Student: The target is a TerB family tellurite resistance protein from Cytophagales, possibly just one domain of it. Target sequence: MKNNPNFNTGLLFITYLLMSSDQEISENELDYLDSVRLDAGINEEEFRAFYNSAFGKSERELYQIGMDAINQCSDTEKVQIFVKLYGMALADEVLRVKEVRFILYATRMADVSMERVIEMANEVGIAVS
The working design starts as this 63-residue minibinder: MSERMKEIIEEYEEMLEFYLEMAYIAYKKGVISYEKYKRNVKKFLKDLFEELAEDLIIAYLNN

Co-folded model of the target and the binder:
Amino acid sequence: MKNNPNFNTGLLFITYLLMSSDQEISENELDYLDSVRLDAGINEEEFRAFYNSAFGKSERELYQIGMDAINQCSDTEKVQIFVKLYGMALADEVLRVKEVRFILYATRMADVSMERVIEMANEVGIAVS
Amino acid sequence: MSERMKEIIEEYEEMLEFYLEMAYIAYKKGVISYEKYKRNVKKFLKDLFEELAEDLIIAYLNN
């Protein structure tokens, strides 16, 4: 099943923002981002277009683009995005206190409960990279 | 305890609950090994406690 463009945009931009904080993205962080896109079934052309669009943007711009896309997704798609984000971040040890704080804030702004994310992760699992 | 301090504690409790639940599910579903699960939880708790303590100290001094 193909994700809608808003799902892909939301997932990629928020993941990119999570990795790139106040610094340029490293080779390892780019590899992580590639694994996220592979897990979501996003092809190389789409990923390249995303990266060219995201590169050089401020944190505020990245957040706005990602959250606008997420907020156009269905409730189920929103929960799926956050499950993928948390699961892959946990798997690659990206998830520290500031990342958890950010993701909880983003979840709240998408009107998605923490309980829904936990429930879906428990029922259908977390992405394996 | 001041209202600000209560708010800080509540925020950290939420972060802790969410992290612990998701980390356990990741371990249970085989996404991370038991050793990775233990290491990640210990590191997260150490970092979380340090940040909580700092925020509480600042809030107390400004109360």
């Amino acid at each position: 099943m193909k994700n809608n463009p808003n799902f892909n945009t939301g997932l990629l931009f928020i993941t990119y923002l999570l990795m790139s904080s106040d610094q340029e993205i490293s080779e390892n962080e780019l590899d992580y981002l590639d694994s996220v896109r592979l897990d979501a079934g996003i092809n190389e052309e789409e990923f390249r277009a995303f990266y060219n669009s995201a590169f050089g943007k401020s944190e505020r711009e990245l957040y706005q683009i990602g959250m606008d896309a997420i907020n156009q997704c269905s409730d189920t798609e929103k929960v799926q995005i956050f499950v993928k984000l948390y699961g892959m971040a946990l798997a690659d040890e990206v998830l520290r206190v500031k990342e958890v704080r950010f993701i909880l804030y983003a979840t709240r702004m998408a009107d998605v409960s923490m309980e829904r994310v936990i429930e879906m992760a428990n029922e259908v699992g977390i992405a394996v990279s | 305890m001041s209202e600000r301090m209560k708010e800080i504690i509540e925020e950290y409790e939420e972060m802790l609950e969410f992290y612990l639940e998701m980390a356990y599910i990741a371990y249970k579903k085989g996404v991370i090994s038991y050793e990775k699960y233990k290491r990640n939880v210990k590191k997260f708790l150490k970092d979380l406690f340090e940040e909580l303590a700092e925020d509480l100290i600042i809030a107390y001094l400004n109360n």
Structures and outcomes alike are computed, not measured: each verdict on binding is read from a modelled interface. The first step changes helix 2: p.Lys43His + p.Leu48Gln + p.Glu51Ala. What happens?

Tutor: Predicted affinity falls sharply, so the working design stays as it was. Lys43 packed on the target's Arg96, and His43 finds no steady partner. Glu51 packed on Val97 and paired its charge with Arg101; Ala51 hardly reaches Val97. Gln48 still lies on Val97, as Leu48 did, but its polar side chain probably suits that greasy residue less well. With three changes at once, none can be blamed alone.

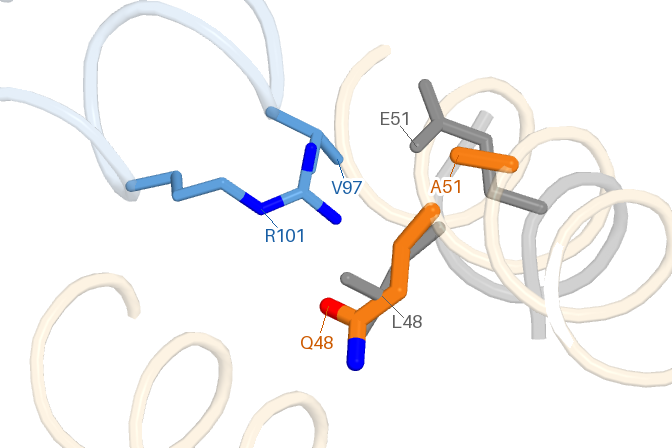
Close-up of p.Leu48Gln + p.Glu51Ala, with the old side chains in gray, the new ones in orange and the target's Val97 and Arg101 in blue. Each close-up shows one of several predicted models, with close polar atoms joined by dashes; a bond that most other predictions lack is treated as absent in the text.

Student: Next, p.Glu17Lys on helix 1 + p.Glu51Arg on helix 2. Does reversing two charges matter?

Tutor: Predicted affinity is essentially unchanged, and neither change is kept. Lys17 loses most of Glu17's packing on the target's Met114. Arg51 still packs on Val97, but its positive charge now sits close to Arg101, where Glu51 had made a salt bridge. Elsewhere the binder's Lys43 gains a salt bridge with Glu93, which may offset that cost.

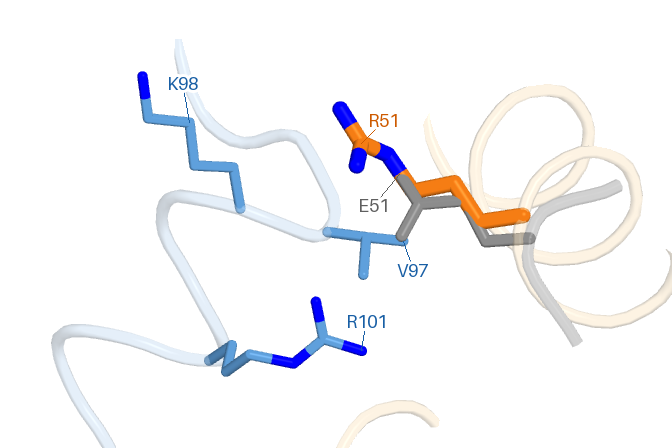
Close-up of p.Glu51Arg beside the target's Val97, Lys98 and Arg101.

Student: And p.Lys28Gln + p.Ile32Trp + p.Phe44Arg, spread over helix 1, the loop and helix 2?

Tutor: Predicted affinity is far lower, and the working design stands. The model no longer places the binder with any confidence, so the new contacts can't be read. Before, Lys28 hydrogen-bonded to the target's Asn122, Ile32 sat near Leu90 and Ala91, and Phe44 packed on Arg96, Val97 and Val100. Arg44 would bring positive charge towards Arg96, a likely but unisolated problem.

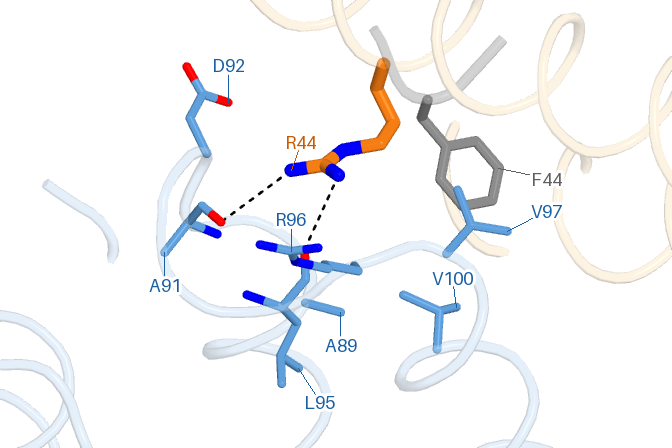
Close-up of p.Phe44Arg, with the target's Arg96, Val97 and Val100 among the residues drawn.

Student: What about p.Glu21Phe + p.Phe44Ala + p.Glu51Pro?

Tutor: That sends predicted affinity down steeply, and nothing is carried forward. Again the modelled binder has no trustworthy position. What was at stake was Glu21's packing on the target's Ile118, Phe44's on Arg96, Val97 and Val100, and Glu51's contacts with Val97 and Arg101. Proline tends to break a helix, so Pro51 may disturb helix 2 itself, though the other changes could contribute.

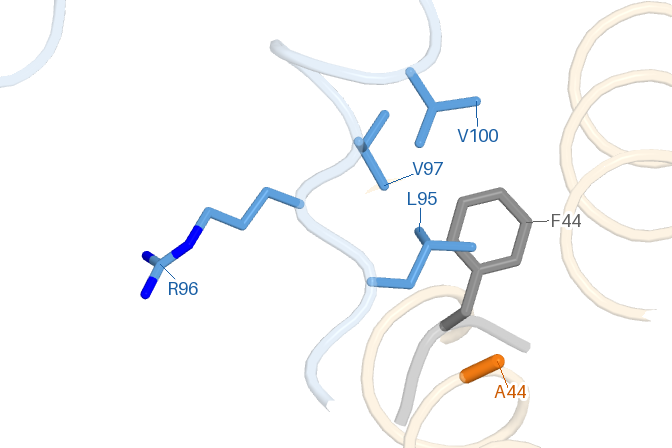
Close-up of p.Phe44Ala near the target's Leu95, Arg96, Val97 and Val100.

Student: Now three on helix 1: p.Tyr12Val + p.Glu21Leu + p.Met22Leu.

Tutor: A large drop in predicted affinity, so all three are dropped. Tyr12 had a hydrogen bond to the target's Arg101; Val12 has no steady contact. Leu21 keeps Glu21's packing on Ile118. Met22 touched Tyr86, Ile118 and Ala121, while Leu22 holds only Tyr86. Shorter reach at 12 and 22 is a plausible shared cause.

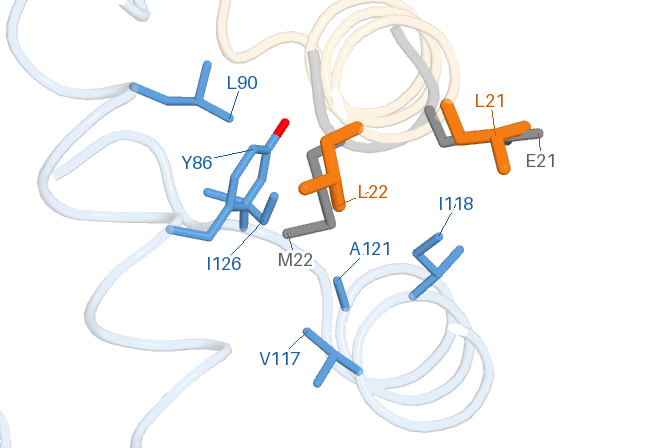
Close-up of p.Glu21Leu + p.Met22Leu, with the target's Tyr86, Ile118 and Ala121 among the residues drawn.

Student: Position 22 again: p.Met22Thr, with p.Val31Leu in the loop + p.Leu48Phe on helix 2?

Tutor: Predicted affinity falls, though less steeply, and the working design remains. Thr22 keeps the target's Tyr86 but loses Ile118 and Ala121, perhaps because it is smaller than Met. Val31 grazed Ala91, Ile126 and Val128; Leu31 grazes only Gly87. Phe48 packs on Val97 just as Leu48 did. The three effects can't be separated.

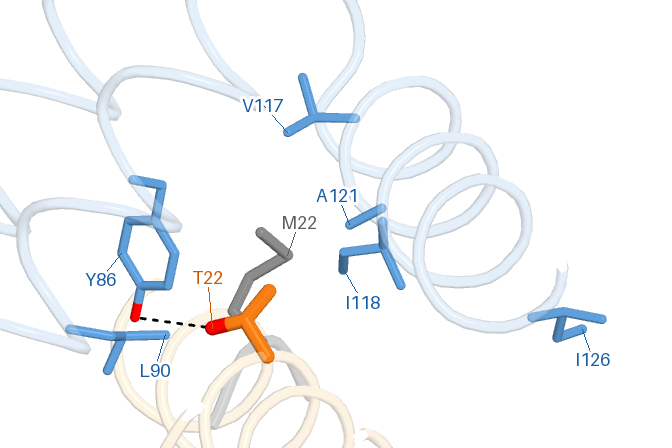
Close-up of p.Met22Thr, with the target's Tyr86, Ile118 and Ala121 among the residues drawn.

Student: Then p.Glu14Leu + p.Lys29Leu puts two greasy residues on helix 1. Up or down?

Tutor: Neither, really: predicted affinity holds about level, and the changes are not adopted. Leu14 gives up Glu14's salt bridge with the target's Arg108 and its packing on Met114. Lys29 had hydrogen-bonded to the backbone of Asn122; Leu29 instead packs on Val83, Ala121 and Val124. Those greasy contacts may balance the polar ones lost.

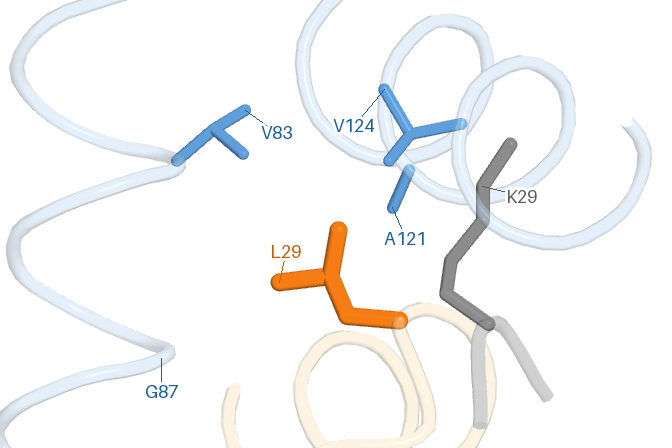
Close-up of p.Lys29Leu, the old binder laid onto the new pose, with the target's Val83, Gly87, Ala121 and Val124.

Student: Back on helix 2, p.Lys43His + p.Phe44Leu + p.Glu51Asp?

Tutor: Predicted affinity drops a long way, and the working design is untouched. His43 merely grazes the target's Val94. Leu44 keeps Val97 but loses Arg96 and Val100, and Asp51 loses the salt bridge with Arg101 and nearly all contact with Val97. Leu is smaller than Phe and Asp shorter than Glu, so lost reach is a fair guess for the group.

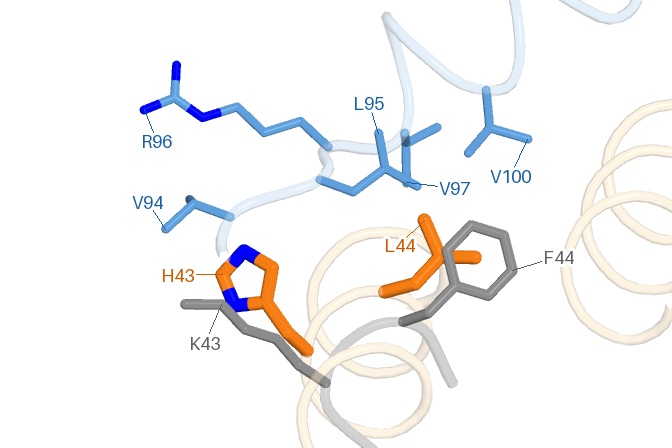
Close-up of p.Lys43His + p.Phe44Leu, with the target's Val94, Arg96, Val97 and Val100 among the residues drawn.

Student: Next on the same helix: p.Lys36Glu + p.Arg39Tyr + p.Phe44Arg.

Tutor: Far lower predicted affinity, and no confident placement of the binder either. The working design stays. Lys36 had packed on the target's Glu93 and hydrogen-bonded to the backbone of Ala91, and Arg39 had a salt bridge with Glu93. Swapping Lys36 for Glu sets negative charge near negative charge, which probably hurts, but Phe44 is lost in the same step.

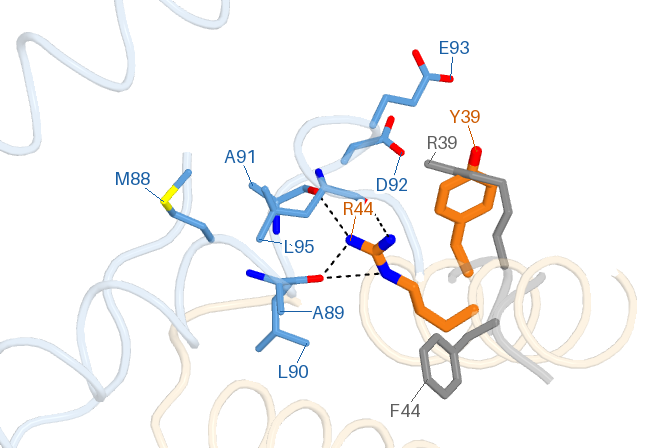
Close-up of p.Arg39Tyr + p.Phe44Arg, with the target's Ala91, Asp92 and Glu93 among the residues drawn.

Student: Now p.Glu14Asp + p.Lys29Tyr on helix 1, with p.Leu48Tyr on helix 2?

Tutor: Predicted affinity rises, and all three changes join the working design. Asp14 keeps the salt bridge with the target's Arg108 while dropping Met114. Tyr29 hydrogen-bonds to Glu115 and packs on Glu115, Ile118, Glu119 and Asn122, a wider footprint than Lys29 had on Asn122 and Gly125. Tyr48 still packs on Val97. The broad aromatic ring at 29 may help most, but no variant isolates it.

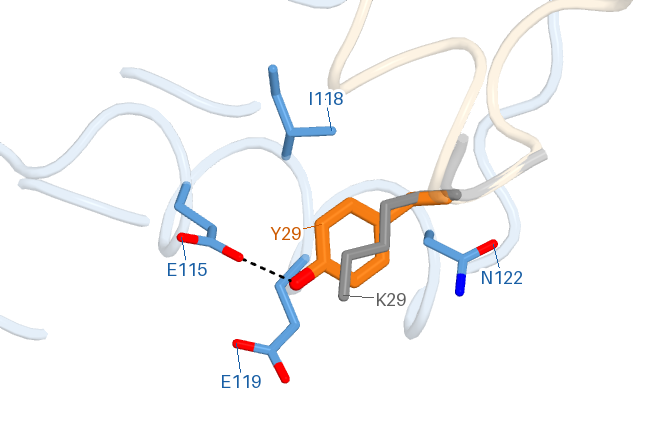
Close-up of p.Lys29Tyr, the old binder laid onto the new pose, with the target's Glu115, Ile118, Glu119 and Asn122.

Student: From that new working design, p.Tyr12Phe + p.Phe18Lys, both on helix 1. Isn't a lysine risky there?

Tutor: Predicted affinity barely moves, and the working design is kept. The binder shifts on the target. Phe18 had packed on Ile103, Leu104, Thr107 and Met114; Lys18 packs on Met114 and Ile118 and forms a salt bridge with Glu115. Phe12 trades Val97 for Arg101, and Asp14 loses its salt bridge with Arg108. The new charge pair at 18 may make up for what is lost.

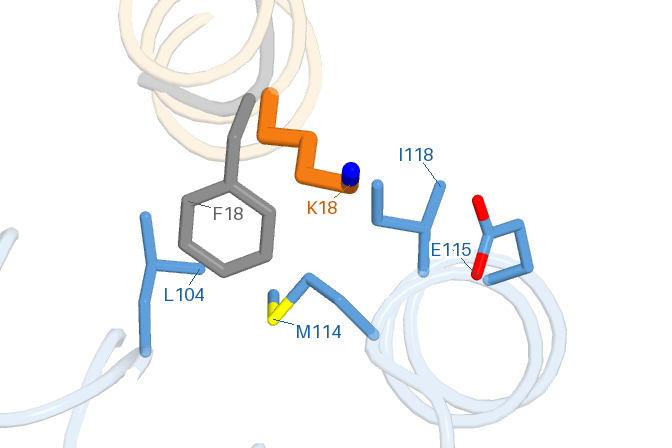
Close-up of p.Phe18Lys, the old binder laid onto the new pose, with the target's Leu104, Met114, Glu115 and Ile118.

Student: p.Met22Phe on helix 1 + p.Lys43Leu on helix 2?

Tutor: Predicted affinity is higher, so both changes are carried forward. Phe22 keeps Met22's packing on the target's Tyr86, Leu90 and Met114 and adds Ala89 and Ile118, as might be expected of a bulkier aromatic side chain. Leu43 gives up a salt bridge with Glu93 and only skims Glu93 and Val94. Nearby, Ile32 now packs on Leu90, and Lys36 hydrogen-bonds to that residue's backbone. The gain belongs to the pair.

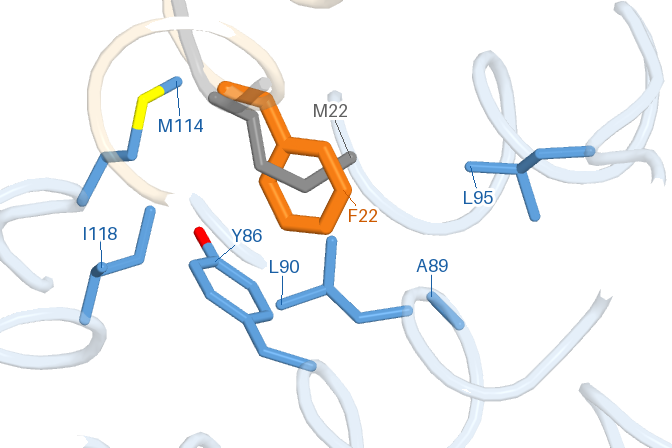
Close-up of p.Met22Phe, with the target's Tyr86, Ala89, Leu90, Met114 and Ile118 among the residues drawn.

Student: With those in place, p.Met15Asp on helix 1 + p.Phe44Met on helix 2?

Tutor: Predicted affinity plunges, and the model can't settle on a position for the binder. Neither change is kept. Met15 had packed on the target's Val97 and Arg101, and Phe44 on Arg96, Val97 and Val100. A charged Asp is a poor substitute for Met against Val97, which may be part of the cause.

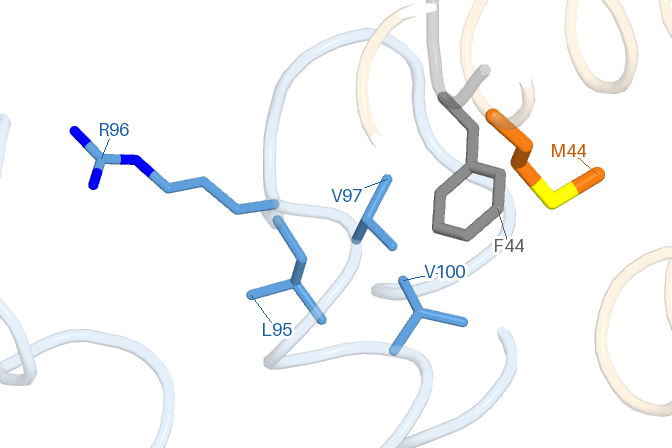
Close-up of p.Phe44Met near the target's Leu95, Arg96, Val97 and Val100.

Student: And p.Phe18Tyr + p.Ile25Val, two conservative changes on helix 1?

Tutor: Mild as they look, predicted affinity falls heavily, and the working design stands. Tyr18 holds the target's Leu104 and Met114 and gains Ile118, but loses Ile103 and Thr107. Val25 packs on Ala121 instead of Glu115 and Ile118, perhaps because it is shorter than Ile. Tyr29 also loses its hydrogen bond to Glu115. Which change matters more is unclear.

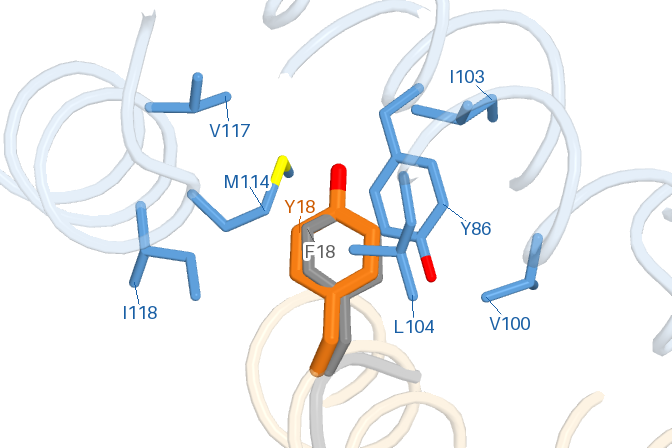
Close-up of p.Phe18Tyr, the old binder laid onto the new pose, with the target's Ile103, Leu104, Met114 and Ile118 among the residues drawn.

Student: The same tyrosine with a different partner, then: p.Phe18Tyr + p.Glu51Tyr.

Tutor: Once more predicted affinity is much lower, and both are set aside. Here Tyr18 keeps the target's Ile103, Leu104 and Met114 and even hydrogen-bonds to Tyr86 and Thr107. Tyr51 packs on Val97, as Glu51 does. The visible cost is that the binder's Tyr12 and Tyr48 both come off Val97. The contacts don't fully explain so large a fall.

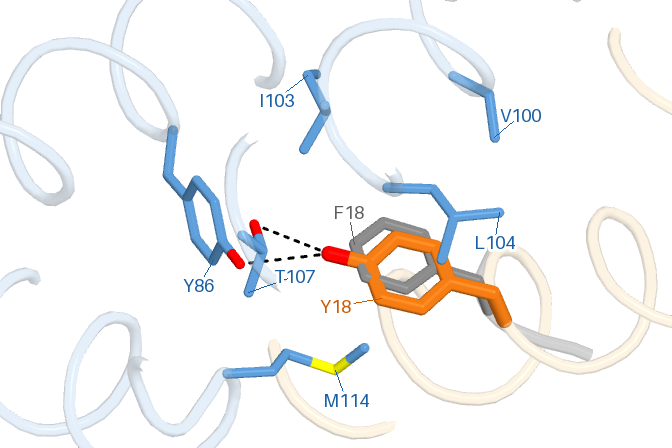
Close-up of p.Phe18Tyr, with the target's Tyr86, Ile103, Leu104, Thr107 and Met114 among the residues drawn.

Student: What about p.Phe18Val + p.Phe22Tyr + p.Lys28Asn, all on helix 1?

Tutor: Predicted affinity sinks far below that of the working design, which is retained. The binder shifts. Val18, smaller than Phe, loses the target's Ile103 and Thr107. Tyr22 gains a hydrogen bond to the backbone of Val83 but leaves Ala89 and Ile118. Asn28 loses Lys28's faint touch on Glu115. Asp14's salt bridge with Arg108 goes too. Reduced bulk at 18 is one plausible factor among several.

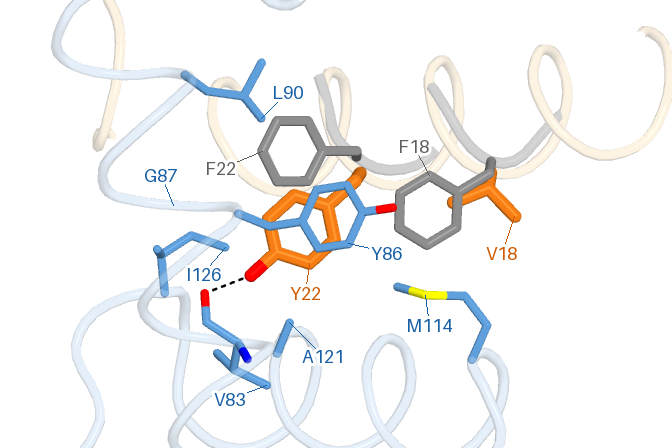
Close-up of p.Phe18Val + p.Phe22Tyr, the old binder laid onto the new pose, with the target's Val83, Tyr86, Leu90 and Met114 among the residues drawn.

Student: p.Phe22Met + p.Tyr29Gln on helix 1, with p.Leu43Met on helix 2?

Tutor: Predicted affinity is lower, though not drastically, and the working design holds. In a shifted pose, Met22 leaves the target's Ala89, Leu90 and Met114 for Val117, Ala121 and Ile126. Gln29 hydrogen-bonds to the backbone of Ala121, Asn122 and Ile126, but lacks the ring that let Tyr29 pack on Glu115, Ile118 and Glu119, a likely cost. Met43 has no steady contact.

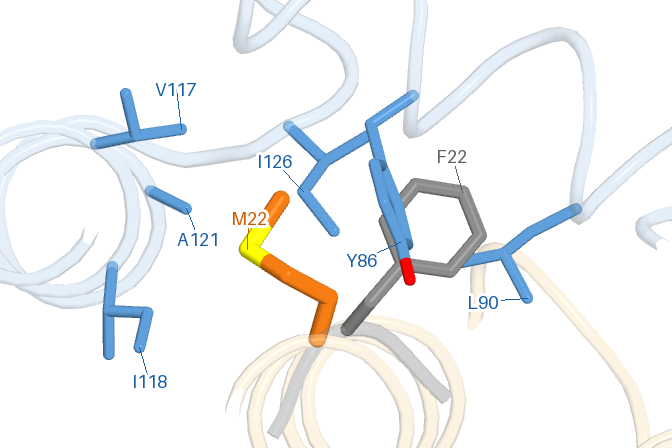
Close-up of p.Phe22Met, the old binder laid onto the new pose, with the target's Tyr86, Leu90, Ile118 and Ala121 among the residues drawn.

Student: And p.Glu11Asp on helix 1 + p.Ile32Leu in the loop + p.Phe44Tyr on helix 2?

Tutor: Predicted affinity falls sharply, and none of the three is adopted. Asp11 keeps the salt bridge with the target's Arg101 but loses Glu11's hydrogen bond to Tyr105, probably because it is shorter. Leu32 only brushes Leu90. Tyr44 still packs on Arg96, Val97 and Val100, so its own contacts show no fault. Lys36 also loses its hydrogen bond to the backbone of Leu90.

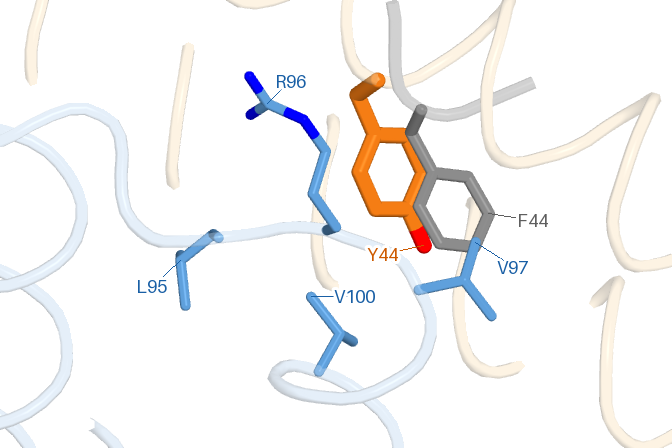
Close-up of p.Phe44Tyr near the target's Leu95, Arg96, Val97 and Val100.

Student: That was the last step. Which design comes out best?

Tutor: The one set by p.Met22Phe + p.Lys43Leu, which also carries p.Glu14Asp + p.Lys29Tyr + p.Leu48Tyr. Its predicted affinity is higher than the starting design's. Best design: MSERMKEIIEEYEDMLEFYLEFAYIAYKYGVISYEKYKRNVKLFLKDYFEELAEDLIIAYLNN

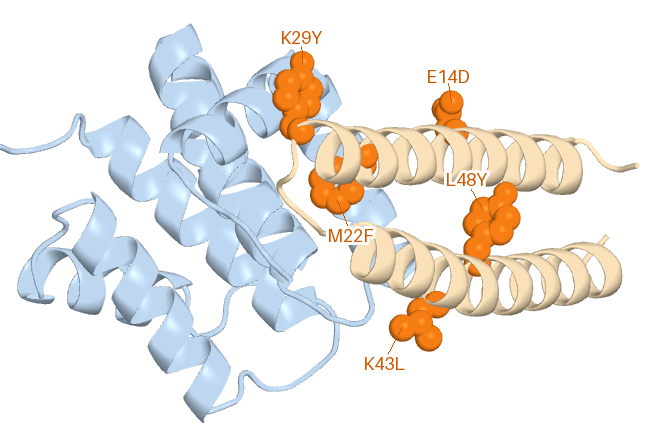
The whole final complex, with the target in pale blue, the binder in pale orange and the side chains that differ from the start as orange spheres.

Student: So what does this target want from a binder?

Tutor: The predictions favor a greasy, partly aromatic face on helix 1. Phe22 against the target's Tyr86, Ala89, Leu90, Met114 and Ile118 belongs to the best design, and every step that puts Leu, Thr, Tyr or Met there scores lower, always with other changes alongside. Tyr29 looks useful beside Glu115 and Asn122, though Leu in place of the original Lys was neutral. Phe18 is subtler: steps with Tyr or Val fare badly, yet Lys, able to pair with Glu115, is tolerated.

On helix 2, keep Phe44 against Arg96, Val97 and Val100. All six steps that replace it fall sharply, even with Tyr, though never as a lone change. Tyr48 suits Val97 in the best design. Position 51 is less clear: Arg came out level, while steps with Ala, Asp, Pro or Tyr fell.

Around the greasy core, match charges: acids at 11 and 14 for the target's Arg101 and Arg108, and Arg39 for Glu93. No single salt bridge looks decisive, since losing the one at 14 or 51 went with level predictions in some steps. Avoid proline within the helices, acid at 15 or 36, and trimming several contact residues at once. These remain expectations from a model, and most rest on combined changes.